A phenylalanine on a loop of Anoxybacillus 5-formyltetrahydrofolate cyclo-ligase offers a binder an aromatic ring to gather around. A second phenylalanine sits beside it, and the site continues across a glycine-rich loop to charged residues at its edges.

Target sequence: MDKKQLRQQIKQRLLHMTKEERKKKENVIHDILFHQHLWQTAQVIGITISRQIEIDTTCIIERAWQEGKKVAIPKCDVTTKQMTFREIRSFQQTERTFFDLYEPIVEETREVRKHEIALLFVPGLAFVRKGYRLGYGGGYYDRYLVDFPNDTLSLAYDCQIVSTLPIEQHDIPVQIIITNEGIVVCENE

Starting minibinder, 65 residues: GEEIRRRYEEALQAFRALGEEDYAALVLKHFELFEKEKDTMTESEKDDDVQFLEMAEEEVEKRAQ

Every structure here is a computer model, and every effect on binding is predicted from those models rather than measured.

At the start, the binder's second helix lies against target Val78, Phe98 and Phe99. Its third helix also meets Phe99, runs along the target loop from Gly135 to Gly138, and presents acidic side chains to target Arg7, Lys11 and Arg143. Each variant is built on the best design so far, the incumbent, and compared with it.

The mutation E54Q reduces predicted binding. Glu54, on the binder's third helix, rests against target Arg7 and forms a salt bridge with it, whereas Gln54 only grazes target Lys11. Nearby, binder Gln51 loses its hydrogen bond to the backbone of target Tyr136, while binder Asp48 gains one to that of Gly139. Glutamine is about the size of glutamate, so the missing charge is the likely cause. The starting design stays.

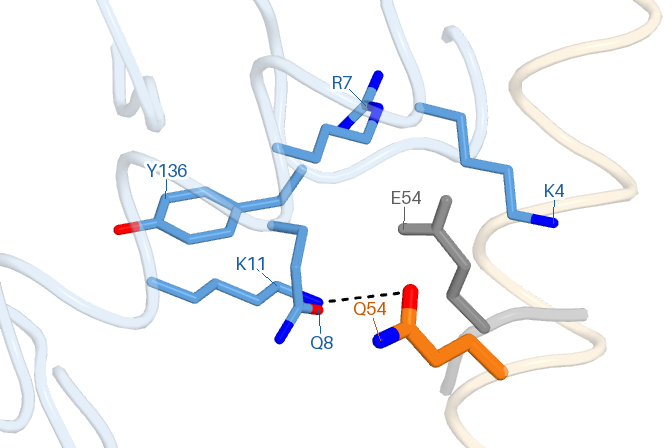
E54Q near target Arg7 and Lys11, with the old side chain in gray, the new one in orange and target residues in blue. Dashes in these pictures mark polar contacts in a single prediction; a bond that most other predictions lack is treated as absent in the text.

With D22Y/D47A/A56W, the design ranks far lower. In the incumbent, binder Asp22 and Ala56 touch target Phe98 and Phe99 respectively, and binder Asp47 lies against target Lys3 while pairing with Arg7. The variant cannot be placed reliably on the target and is dropped. Removing a salt bridge or crowding Phe99 with tryptophan could each do harm, but their effects cannot be separated.

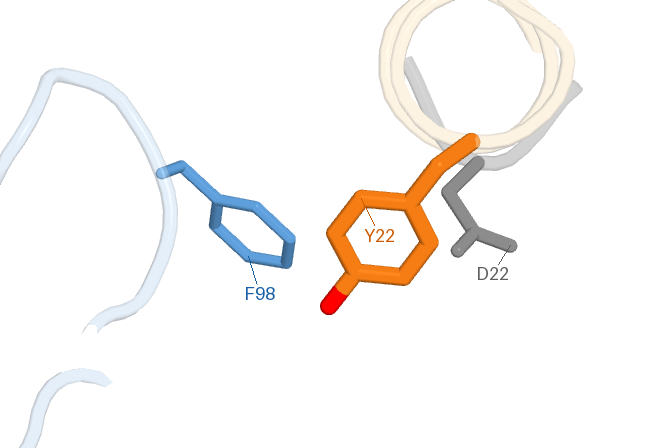
The D22Y mutation beside target Phe98.

H30W/S44K/F52Y is predicted to boost binding. On the second helix, His30 touches target Val78, and its replacement Trp30 meets Phe99 instead. On the third, Lys44 keeps the backbone hydrogen bond that serine makes to target Glu168 and adds salt bridges to Asp142 and Asp171. Binder position 52 shifts from target Phe99 to Gly138 on becoming tyrosine. Both charge pairing and rearranged aromatic packing are plausible contributors, and all three mutations pass into the new incumbent.

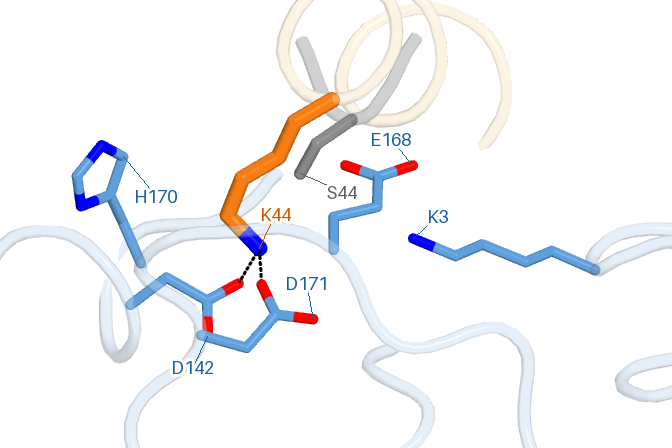
S44K with target Asp142, Glu168 and Asp171.

D48G/M55S/E59Y sharply diminishes predicted binding and is set aside. Binder Asp48 normally sits against target Gly138 and pairs with Arg143, Met55 covers target Phe99, Tyr136 and Gly137, and Glu59 also leans on Phe99. No dependable bound arrangement emerges for the variant. Glycine and serine remove much of this surface and suit a helix less well, which may explain the drop, though no one mutation can be blamed.

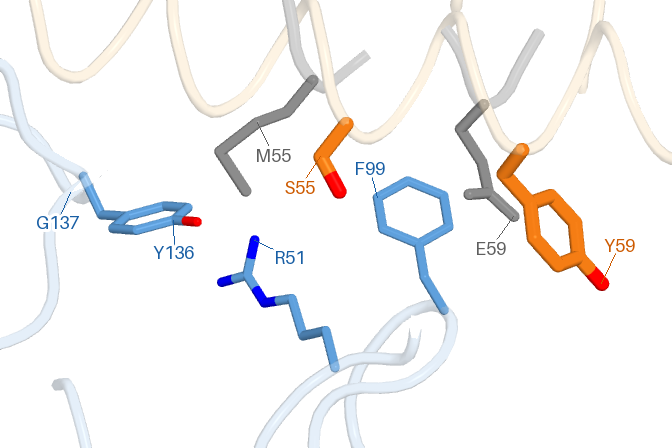
M55S and E59Y among target Arg51, Phe99, Tyr136 and Gly137.

The combination K29M/E54D/K62D ranks far below the incumbent. Before the change, binder Lys29 lies along target Val78 and Thr79, Glu54 bridges to target Arg7 and Lys11, and Lys62 pairs with target Asp100. The variant's position is too uncertain to read contacts from. A shorter acid at 54 may fall short of its partners, and an acid at 62 would face a like charge, but both explanations are inferences.

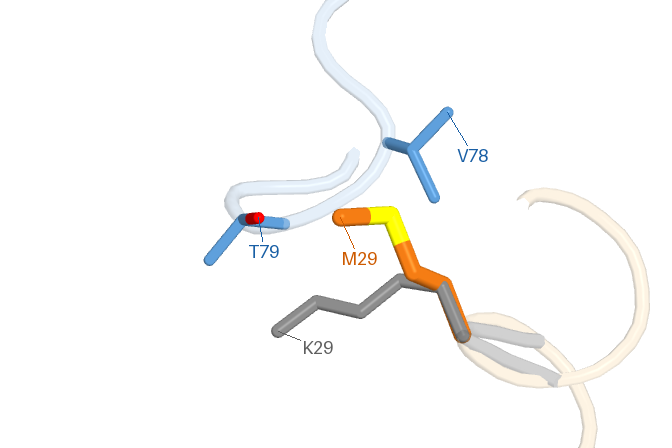
K29M by target Val78 and Thr79, with the variant superimposed on the earlier design's pose.

V50S leaves predicted binding essentially unchanged. Val50, on the third helix, only brushes target Arg7, and serine is similarly marginal beside target Lys4 and Arg7. Binder Glu54 picks up a contact with Lys4 to no evident benefit. Position 50 seems peripheral enough to take either a small polar or a nonpolar group, and the incumbent keeps valine.

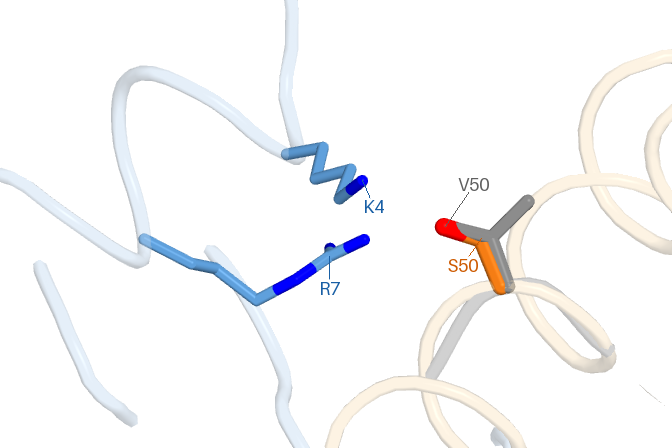
V50S next to target Lys4 and Arg7.

After L26R, predicted binding is reduced. Leu26, on the second helix, nestles among target Val78, Phe98 and Phe99, and arginine misses the last of these. Binder Trp30 also leaves Phe99 for target Lys81, Gly138 and Tyr140, while binder Glu37 loses its salt bridge to Lys81 and Tyr52 its contact with Gly138. A long, charged side chain appears to unsettle this hydrophobic patch, so leucine stays.

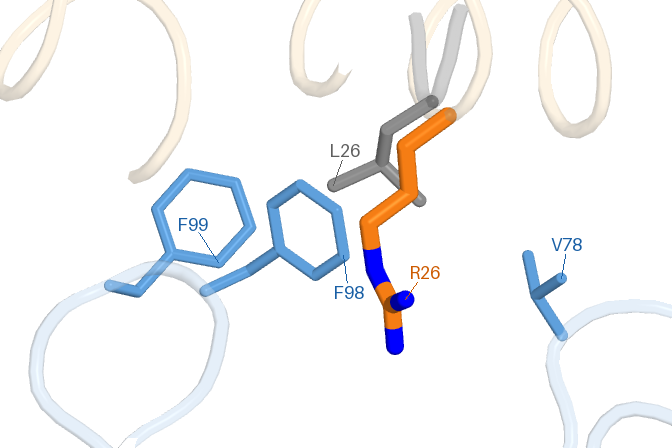
L26R facing target Val78, Phe98 and Phe99.

Y23V is predicted to diminish binding greatly. Binder Tyr23 lies against both target phenylalanines and hydrogen-bonds to the backbone of Phe99. Valine still touches both rings but has no hydroxyl for that bond, and binder Leu26 loses touch with target Val78. New contacts from binder Trp30 to Val78 and from Tyr52 to target Tyr140 do not compensate. Tyrosine, which is retained, probably suits this spot by joining a broad ring to a polar tip.

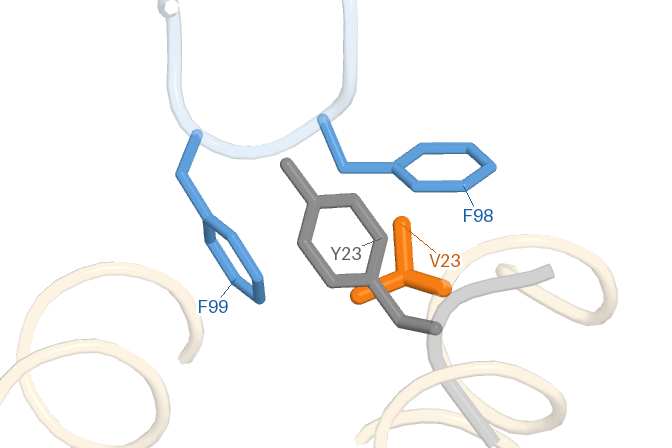
Y23V alongside target Phe98 and Phe99.

The L26F variant ranks lower. Phenylalanine reaches the same target residues as leucine: Val78, Phe98 and Phe99. Around it, however, binder Trp30 takes over from Lys29 against Val78, and binder Met55 loses target Gly137. The ring may be nudging its neighbours out of place. Taken with the arginine result, this suggests that position 26 depends on fit as well as hydrophobicity, and Leu26 remains.

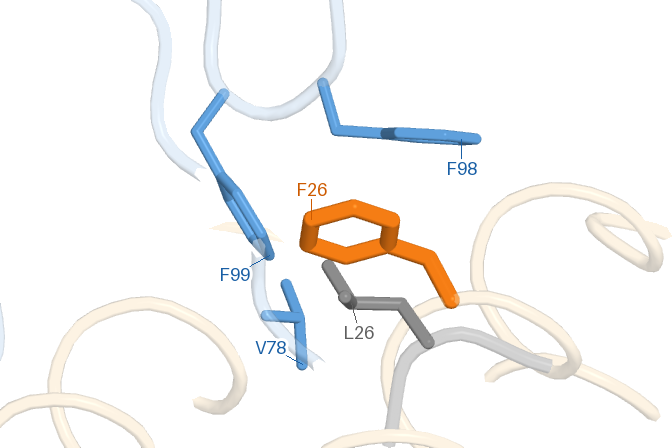
L26F amid target Val78, Phe98 and Phe99.

With D47E, predicted binding stays about level. Either acid at this third-helix position rests on target Lys3 and forms a salt bridge to target Arg7. Elsewhere, binder Leu26 slips off target Val78, and binder Asp48 is no longer close to the like-charged target Asp142. The long basic partners can presumably accommodate the extra methylene. Asp47 is kept.

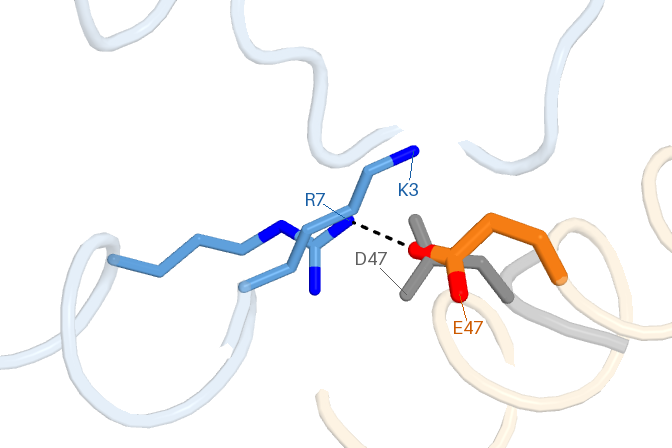
D47E with target Lys3 and Arg7.

K44S, a return to the starting residue, ranks much lower. Binder Lys44 lies against target Asp142, forms salt bridges with Asp142 and Asp171, and has a backbone hydrogen bond to Glu168. Serine manages only a glancing contact with Glu168, and binder Gln51 loses its bond to the backbone of target Tyr136. This reversion isolates one member of the earlier triple mutation and shows that Lys44 contributes, probably by complementing the acidic patch. Lysine stays.

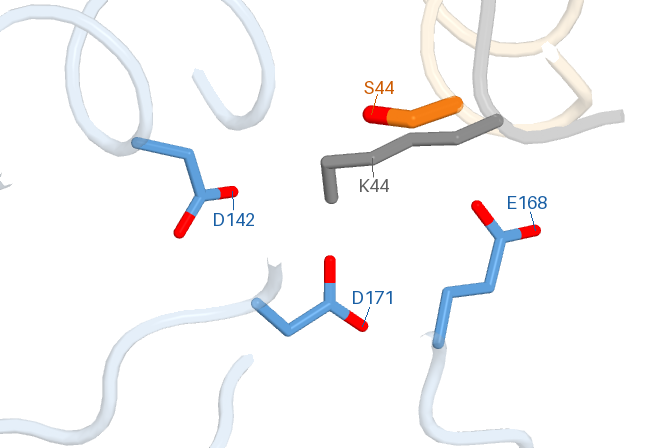
K44S near target Asp142, Glu168 and Asp171.

Y52L improves predicted binding and is carried forward in the new incumbent. Tyrosine and leucine at this third-helix position both sit against target Gly138, so the contacts do not explain the gain. Perhaps the smaller, helix-friendly leucine fits more comfortably beside the glycine-rich loop.

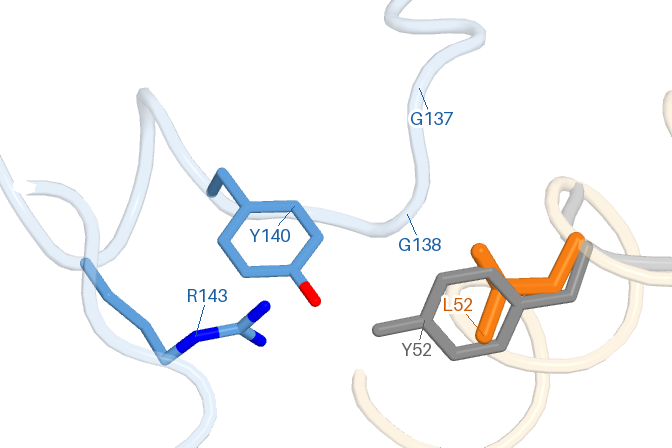
Y52L beside target Gly137, Gly138, Tyr140 and Arg143.

When K44S is made in the Leu52 background, predicted binding is again greatly reduced. This time serine hydrogen-bonds to target Asp171, but lysine's salt bridges to Asp142 and Asp171 are gone. Binder Gln51 also loses target Gly135, while binder Trp30 gains target Val78 and Asp47 pairs with target Lys3. A neutral hydrogen bond appears to be a poor substitute for the positive charge, and the incumbent stands.

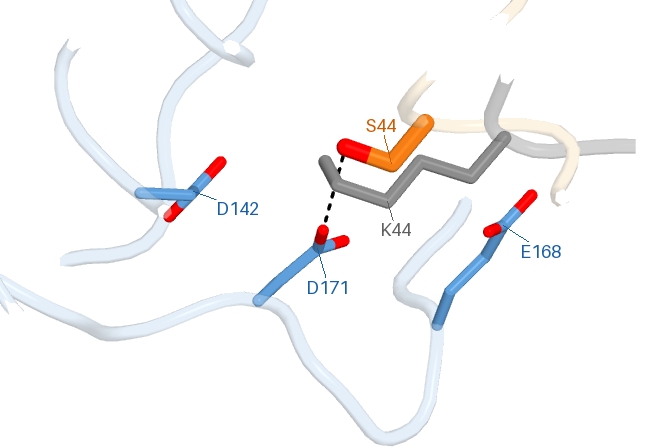
K44S in the Leu52 design, with target Asp142, Glu168 and Asp171.

E37D/D48F/L52I is predicted to diminish binding severely and is not adopted. In the incumbent, binder Glu37 pairs with target Lys81, Asp48 pairs with target Arg143, and both Asp48 and Leu52 touch target Gly138. The variant has no trustworthy placement. It shortens one acid, replaces another with a bulky ring and puts a beta-branched residue against the loop, any of which might contribute.

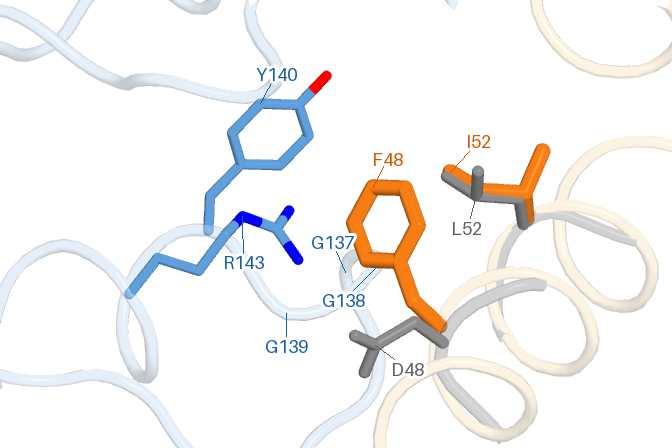
D48F and L52I by target Gly138, Tyr140 and Arg143, with the variant overlaid on the earlier design's pose.

The K44L variant ranks far lower than the incumbent. Where lysine engages target Asp142 and Asp171, leucine finds no lasting contact, and binder Leu33 also parts from target Val78. Leucine offers hydrocarbon bulk without an amino group. Together with the serine results, this points to a positive charge on a long side chain as the useful feature at position 44.

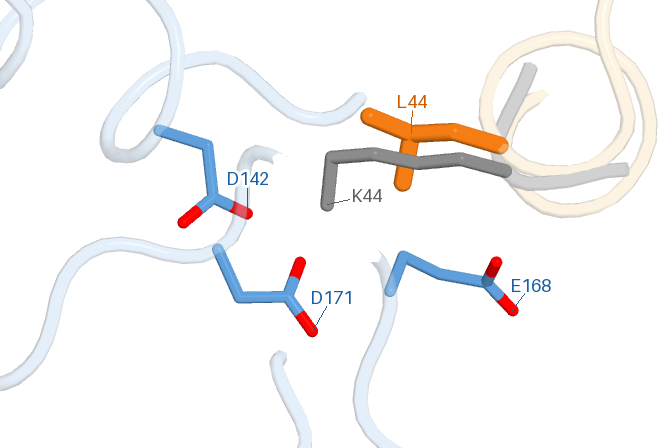
K44L opposite target Asp142, Glu168 and Asp171.

The best design overall carries H30W/S44K/F52L relative to the start. It ranks far higher than the starting design, and its interface is modelled with confidence.

Final sequence: GEEIRRRYEEALQAFRALGEEDYAALVLKWFELFEKEKDTMTEKEKDDDVQLLEMAEEEVEKRAQ

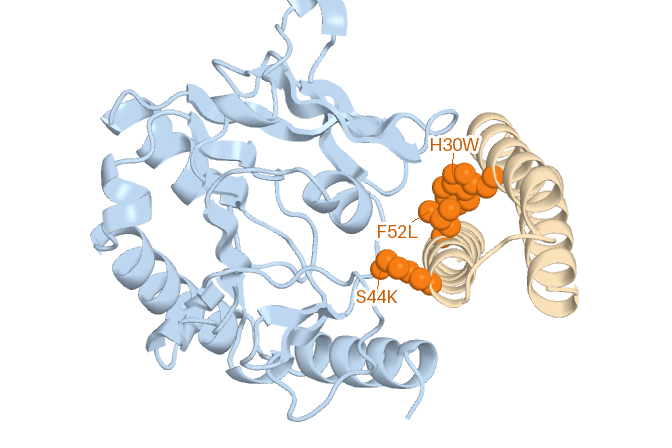
The whole final complex, with the target in pale blue, the binder in pale orange and the side chains changed by H30W/S44K/F52L as orange spheres.

Against this target, the predictions favor a binder that wraps the Phe98 and Phe99 loop in well-fitted hydrophobic side chains. That means tyrosine at binder position 23, where it also bonds to the target backbone, and leucine at 26. Trp30 and Met55 join this cluster, though neither is tested alone. Along the target's glycine-rich loop, leucine is preferred to tyrosine at 52, and the unvaried binder Gln51 supplies hydrogen bonds to the backbone.

Around that core, the predictions favor complementary charges: lysine at 44 for target Asp142 and Asp171, glutamate at 54 for target Arg7 and Lys11, and either acid at 47. Binder Glu37, Asp48 and Lys62 also form salt bridges that seem worth preserving, although the evidence comes only from combined mutations. Position 50 tolerates serine. The changes to avoid are neutral residues at 44 or 54, a small side chain in place of Tyr23, and extra bulk or charge at 26.